The site on this MoaD/ThiS family protein from a Solirubrobacterales bacterium posed a problem of mixed chemistry. Nonpolar side chains on its strands and an adjoining loop lay among arginines and exposed backbone groups. A partner had to cover the oily surface without stranding polar atoms that water would otherwise satisfy.

Target sequence: MEVRIRLGSGIARFAKAPMLRLELPAGATVDDVYERLAAGHPELAPALRSALPVLRGVHVERGRQLAHGDEVALLAPVAGG

Starting binder, a helical miniprotein of 92 residues: MSPDEKRAAKARKFLSKAQRKAKEEFLADFEYYAKEMSAETLESFLKAFEKNFKENAKDEEEFDYLLVVYFDLKKIVDRLAREIRAAERAAA

This is the structural model for those sequences.
């Protein structure tokens, strides 16, 4: 299944993109998003430590199961130093 | 004023320009998504932010920075939650 990851301004600066698309197994959770991002974008690791997920205007638990076409926003107060 | 509030007030004076910019960008991002949040969701986000940085900050400098961010976030959350609850009463 495919999900979109909308990146908050601080994270987007590290990723050099405002949004990422991830292909995940059926039944994947928000935790799987964090793991996939850490593996594919190691430069995001400091930002992911303080990142909070939002799905459809709801702060979600990292165990929340995702569906195809979901968009998860990740917000973190990261400094570029 | 609580001990955490006093600590944040002291730390605020020493934030770098990069930290101040990152804080303001994070708060603006939050407010954009907050438009769709209930008062309960806003308060849940604030609690999750507090728990996360208190458990995961790597050193005192990061802790102090995130503590400053926390109190600015709390101010926004408290204001928005109050406005939402007032609007719900007016609509009842």
């Amino acid at each position: 299944m495919e999900v979109r990851i909308r990146l908050g301004s601080g994270i987007a600066r590290f990723a050099k993109a405002p949004m990422l698309r991830l292909e995940l197994p059926a039944g994947a959770t928000v935790d799987d998003v964090y793991e996939r991002l850490a593996a594919g974008h190691p430069e995001l690791a400091p930002a992911l430590r303080s990142a909070l997920p939002v799905l459809r205007g709801v702060h979600v638990e990292r165990g929340r199961q995702l569906a195809h076409g979901d968009e998860v926003a990740l917000l973190a107060p990261v400094a570029g130093g | 004023m609580s001990p955490d509030e006093k600590r944040a007030a002291k730390a605020r004076k020493f934030l770098s320009k990069a930290q101040r910019k990152a804080k303001e960008e994070f708060l603006a991002d939050f407010e954009y998504y907050a438009k769709e949040m209930s008062a309960e969701t806003l308060e849940s986000f604030l609690k999750a932010f507090e728990k996360n940085f208190k458990e995961n900050a790597k050193d005192e400098e990061e802790f102090d920075y995130l503590l400053v961010v926390y109190f600015d976030l709390k101010k926004i959350v408290d204001r928005l939650a109050r406005e939402i609850r007032a609007a719900e009463r007016a609509a009842a």

All structures and outcomes here came from prediction, and no affinity was measured. Each mutant was made from the best design so far, called the reference, and compared with it. Substitutions always refer to the binder.

## Mutant 1: K58R + E62D

K58R + E62D left predicted binding essentially unchanged. Binder E62, in helix 4, had formed a salt bridge with target R49, which the shorter aspartate did not keep. At loop position 58, arginine retained the nearby positive charge but also rested against R49. Either the bridge mattered little or the new contact offset its loss. The starting design remained the reference.

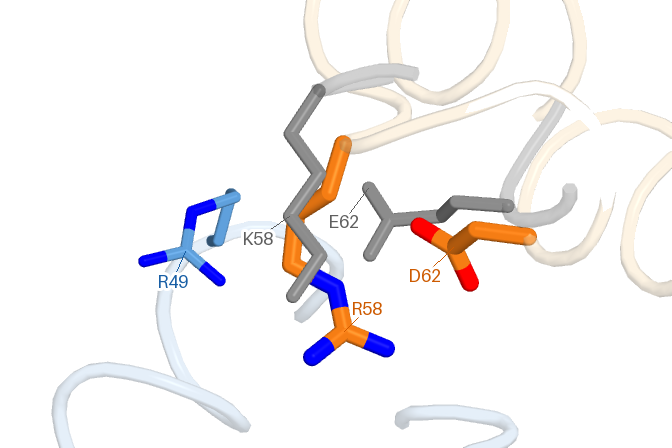
K58R + E62D beside target R49, with old side chains in gray, new ones in orange and target residues in blue. In every panel, a dashed line is a polar contact in that particular model; the text counts only contacts that most of the models share.

## Mutant 2: D29N + N52D

D29N + N52D was far less likely to bind, by the model, and had no reliable placement on the target. Binder D29, in helix 2, had hydrogen-bonded to target S9 and its backbone, while N52, in helix 3, had bonded to the backbone of target R49. Asparagine is a weaker acceptor than aspartate, and aspartate cannot donate as asparagine does, so either exchange could have broken a polar anchor.

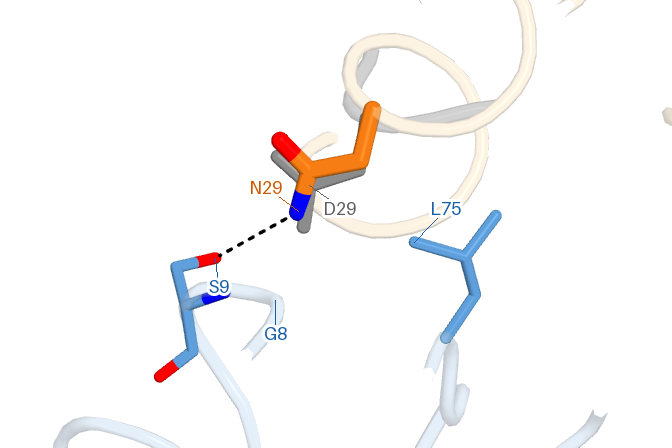
D29N with target G8, S9 and L75.

## Mutant 3: F26L + N52L

Predicted binding was sharply reduced by F26L + N52L. At position 26 in helix 2, leucine still met target L75, A76 and P77, though it offered less surface than phenylalanine. The other leucine lay along target residues 49 to 52 but could not hydrogen-bond, and binder N56 took up a bond to the R49 backbone. Keeping the same neighbors was apparently no guarantee of an equal fit.

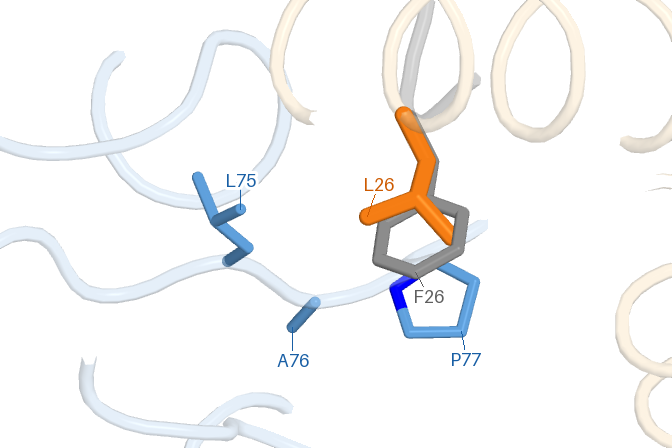
F26L against target L75, A76 and P77.

## Mutant 4: A22F + E25K

A22F + E25K, both in helix 2, scored below the reference. Binder E25 had lain against target S9 and formed a salt bridge with R13. Lysine lost the bridge and only grazed S9, while phenylalanine at 22 met target A79 just as alanine had. Placing a positive charge near an arginine was the likelier cost.

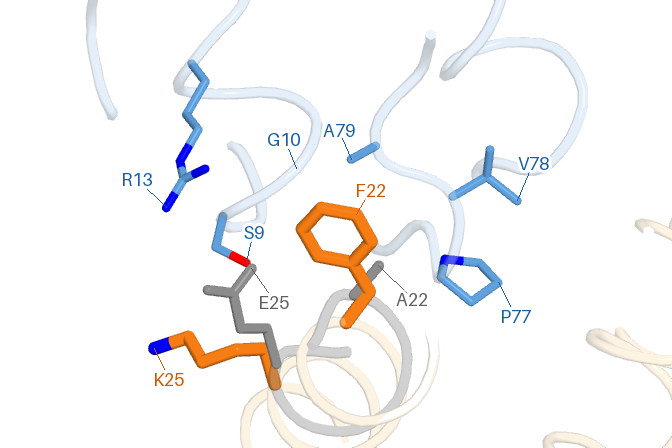
A22F + E25K with target S9, R13 and P77 to A79.

## Mutant 5: K21Q + E25T + F30Y

K21Q + E25T + F30Y was computed to be unfavorable. Glutamine removed a positive charge near target R13, which should have eased repulsion, and tyrosine at 30 remained as peripheral to target L75 as phenylalanine had been. Threonine at 25 kept contact with target S9 but could not pair with R13, again suggesting that the acid mattered.

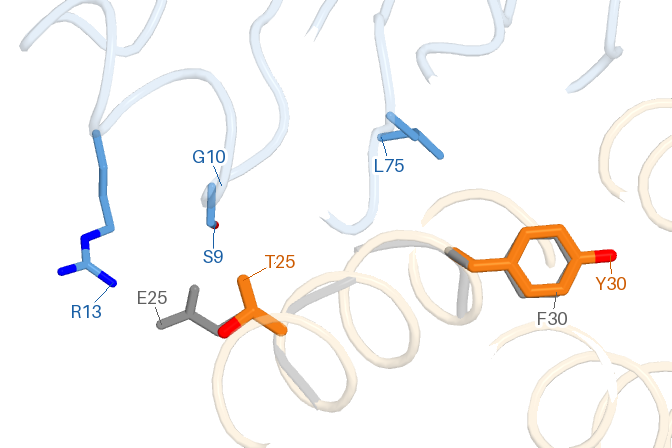
E25T and F30Y with target S9, R13 and L75.

## Mutant 6: A22V + D29L + Y65D

The model strongly disfavored A22V + D29L + Y65D. Leucine at 29 traded the hydrogen bonds to target S9 for contact with L75. Binder Y65, in helix 4, had touched target P77 and bonded to its backbone, and aspartate did neither. Valine at 22 met target V78 instead of A79. Contacts also shifted elsewhere, with binder E25 leaving target S9, so losing the D29 bonds may have unseated helix 2.

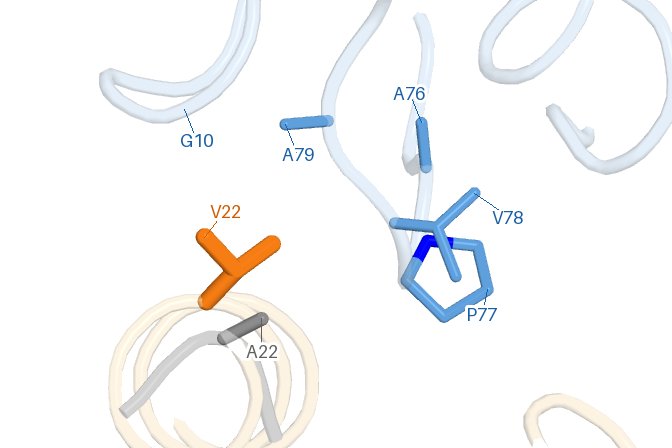
A22V beside target A76 to A79.

## Mutant 7: E25K + E36D + F45L

E25K + E36D + F45L was expected to reduce affinity. Binder F45, in helix 3, had spanned target L52, V54, H59 and L75, whereas leucine reached only H59. Lysine at 25 again forfeited the bridge to target R13, and aspartate at 36 lost a faint contact with target R56 and G57. Both the uncovered nonpolar patch and the lost ion pair were plausible causes.

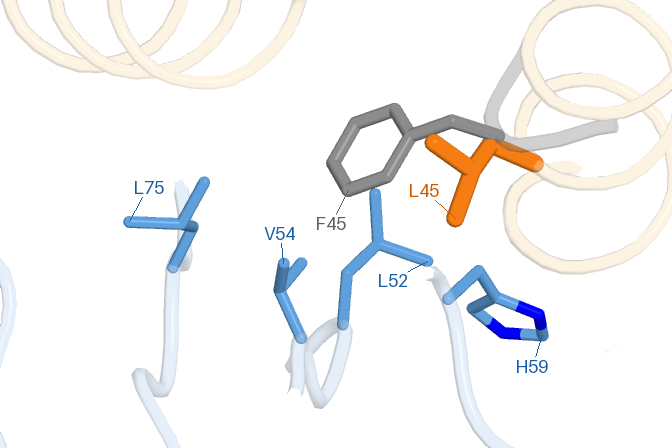
F45L with target L52, V54, H59 and L75.

## Mutant 8: F49Q + K58V + V69R

With F49Q + K58V + V69R, predicted binding fell steeply and the model could not settle on a complex. Binder F49, in helix 3, had covered target L52 and P77, and V69, in helix 4, had also met P77. Polar replacements probably suited this surface poorly, outweighing any benefit from removing the K58 charge near target R49.

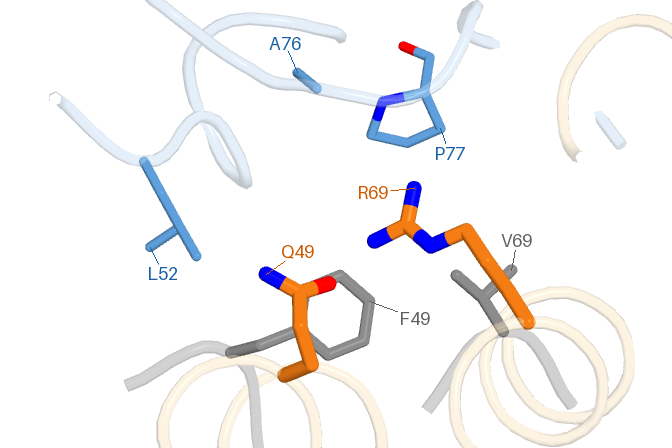
F49Q and V69R with target L52, A76 and P77.

## Mutant 9: F26Q + E36D + F49L

F26Q + E36D + F49L scored far below the reference, also without a dependable binding mode. Binder E36 had been marginal to the interface, so the likelier explanation was the simultaneous removal of the F26 and F49 rings, both of which had lain against target P77.

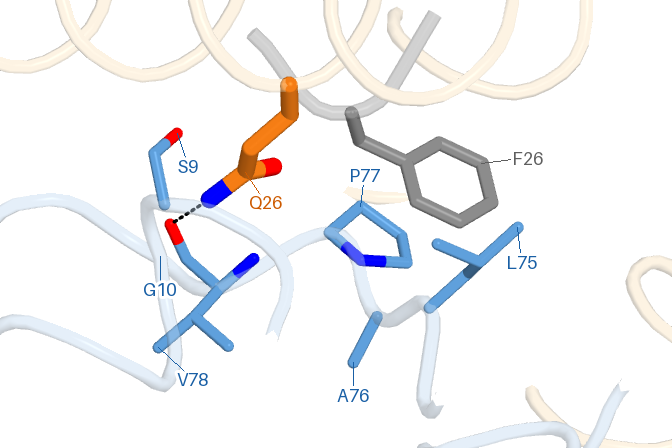
F26Q with target S9 and L75 to V78.

## Mutant 10: Q19L + E25A + F26S

A large drop in predicted binding followed Q19L + E25A + F26S, and the binder's position became uncertain. Binder Q19 had made no lasting target contact. The two small replacements removed the acid facing target R13 and the ring covering L75 to P77, presumably depriving helix 2 of much of its hold.

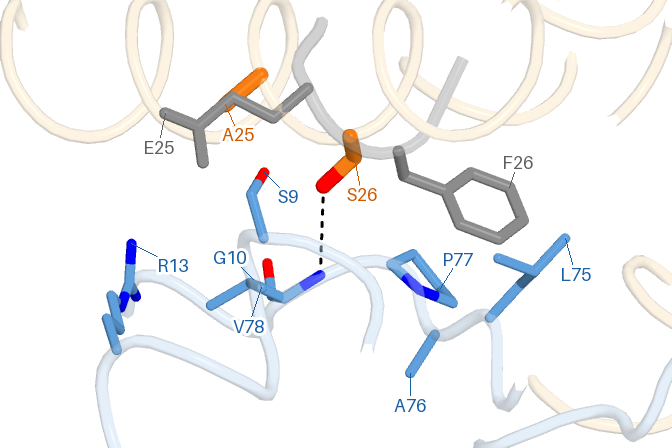
E25A and F26S with target S9, R13 and L75 to P77.

## Mutant 11: F26M + F30H

F26M + F30H was less likely to bind, by the model. Methionine preserved the contacts with target L75, A76 and P77, and histidine at 30 still only skimmed L75. The contacts did not explain the decline, although a flexible chain may have fitted this surface less well than a rigid ring.

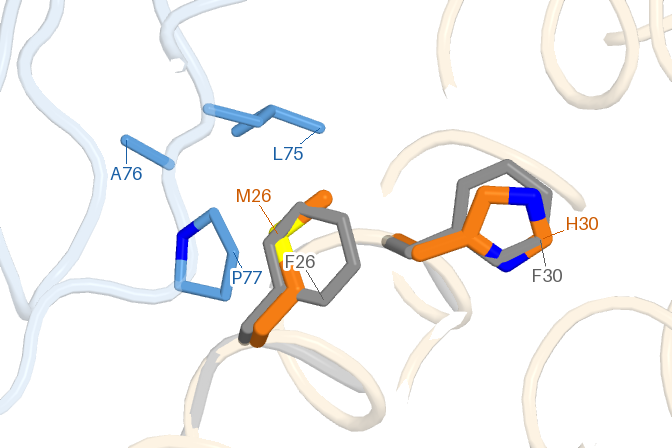
F26M + F30H with target L75, A76 and P77.

## Mutant 12: Y65H + L66N

Predicted binding was improved by Y65H + L66N. Both helix 4 residues had lain against target P77, and Y65 had bonded to its backbone. Histidine lost that bond and only brushed P77, while asparagine lightly touched S50 and P77. Elsewhere, binder N52 gained contact with target L52, and binder K58 with target R49. A small resettling of the binder may have helped, but the contacts gave no clear reason. This mutant became the reference.

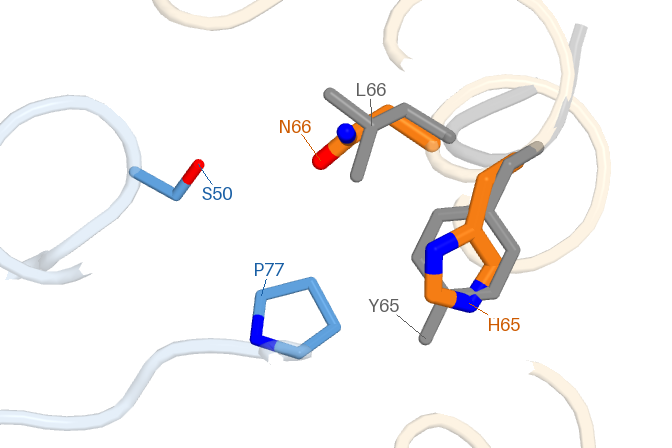
Y65H + L66N with target S50 and P77.

## Mutant 13: A18K + Y33E + T41S

A18K + Y33E + T41S was expected to enhance affinity further. Glutamate at 33, in helix 2, kept tyrosine's contacts with target A73 and L75 and added a salt bridge to R6. In helix 3, threonine at 41 had rested against target V58 and H59, whereas serine hydrogen-bonded to the H59 backbone. Lysine at 18 remained peripheral, near target A79 and G81.

Binder D29 also gained contact with target G8, while N52 lost its contact with target L52. The new polar pairings plausibly explained the improvement, though neither was tested alone. All three substitutions joined Y65H + L66N in the new reference.

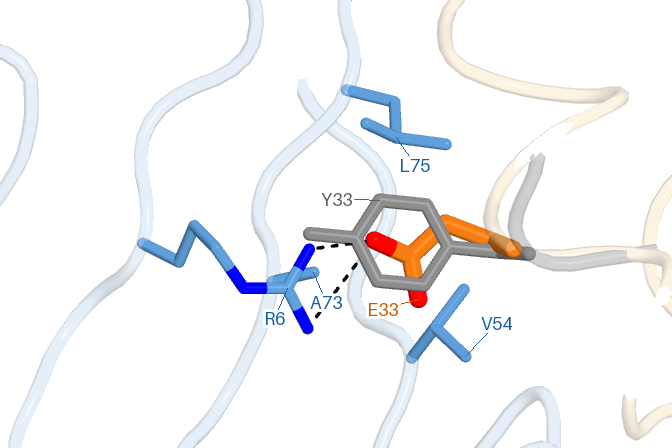
Y33E with target R6, V54, A73 and L75.

## Mutant 14: E25S + F26S + V69P

E25S + F26S + V69P was computed to be highly unfavorable. Both serines found hydrogen bonds, at target S9 and the V78 backbone, and contacts shifted along the target's terminal loop. These apparently could not replace the bridge to target R13 and the aromatic cover on L75 and A76. Proline at 69 touched target P77 to A79 but may also have distorted helix 4.

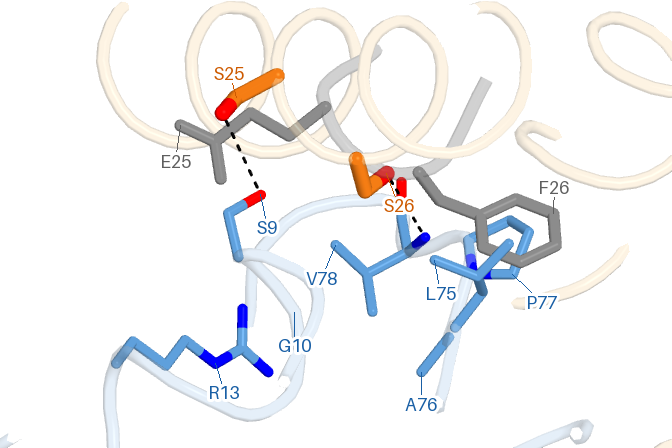
E25S and F26S with target S9, R13 and L75 to V78.

## Mutant 15: K18R + A48R

K18R + A48R scored below the reference. Arginine at 48, in helix 3, kept alanine's contacts with target L52 and H59 and added a salt bridge to E61, while position 18 stayed peripheral. However, binder S41 lost its bond to the target H59 backbone. The larger side chain at 48 may have nudged the helix, costing more than an exposed ion pair returned.

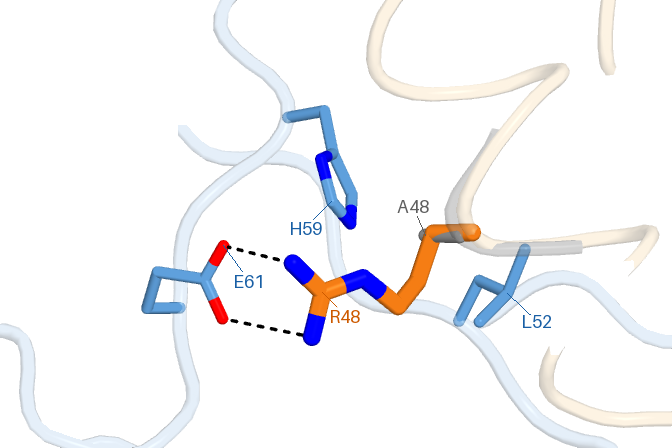
A48R with target L52, H59 and E61.

## Mutant 16: F45P + E62V

F45P + E62V greatly reduced predicted binding. Proline retained only H59 of the target patch that F45 had covered, and valine lost the bridge to target R49. Binder S41 also lost its backbone bond, and A48 left target L52, consistent with proline disturbing helix 3. Since mutant 1 had tolerated losing the same bridge, proline was the stronger suspect.

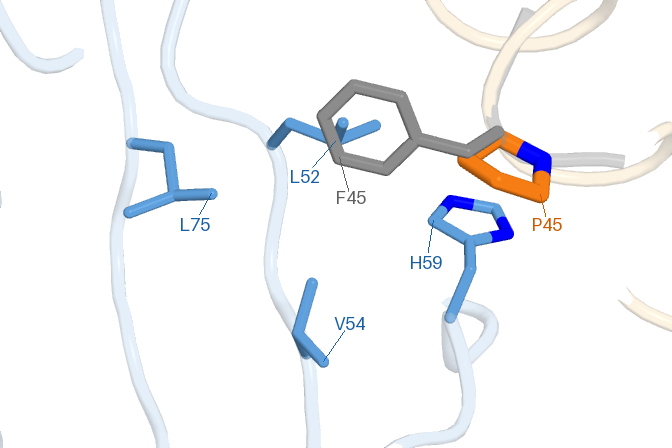
F45P with target L52, V54, H59 and L75.

## Mutant 17: E25Q + F45P + V69Q

E25Q + F45P + V69Q was much less likely to bind, by the model. Proline again reached only target H59, with the same losses at binder S41 and A48. Glutamine at 25 touched target S9 but lacked the charge to pair with R13, and glutamine at 69 still met target P77. The repeated pattern pointed to damage in helix 3, probably compounded by the missing bridge.

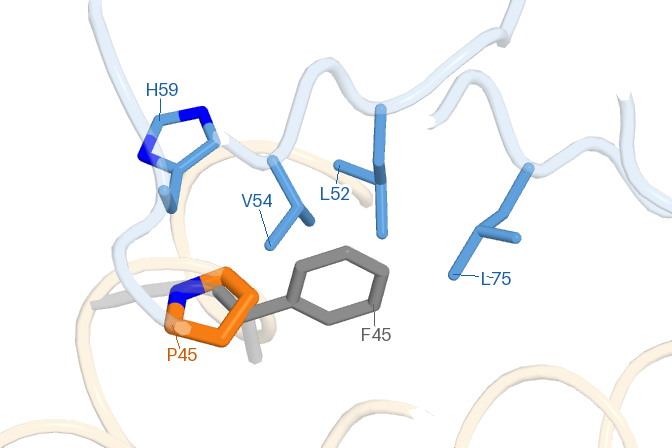
F45P in this mutant, with target L52, V54, H59 and L75.

## What the target asked of a binder

The best design was mutant 13, carrying A18K + Y33E + T41S + Y65H + L66N. It scored far above the starting design, and its interface was predicted with confidence.

Final sequence: MSPDEKRAAKARKFLSKKQRKAKEEFLADFEYEAKEMSAESLESFLKAFEKNFKENAKDEEEFDHNLVVYFDLKKIVDRLAREIRAAERAAA

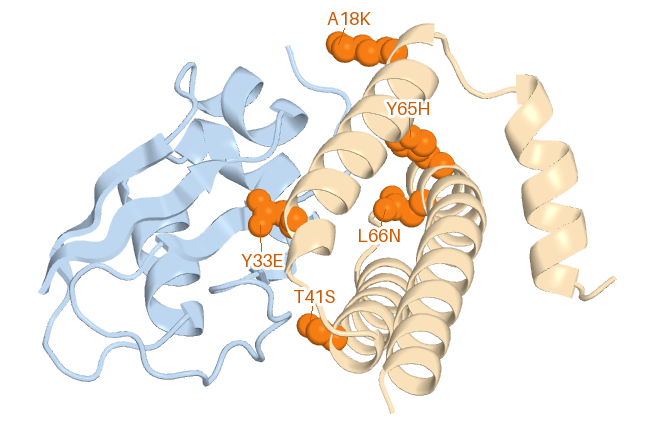
The final complex, with the target in pale blue, the binder in pale orange and side chains that differ from the start as orange spheres.

Because substitutions came in groups, the preferences at single positions remained inferences. The predictions favored a nonpolar center of binder phenylalanines: F26 over target L75 to P77, F45 over L52, V54, H59 and L75, and F49 over L52 and P77. Small nonpolar side chains at binder positions 22, 48 and 69 bordered it.

Around that center, the predictions favored matched polar groups. Binder E25 and E33 paired with target R13 and R6, D29 bonded to target S9, S41 and S44 to target H59, and N52 to the target R49 backbone. Binder positions 65 and 66 accepted polar residues, and the bridge from binder E62 appeared negotiable.

The model disfavored mutants that replaced the central rings, removed the acids at 25 or 29, enlarged position 48 or put proline into an interface helix. New contacts did not make up for such changes in any of these predictions.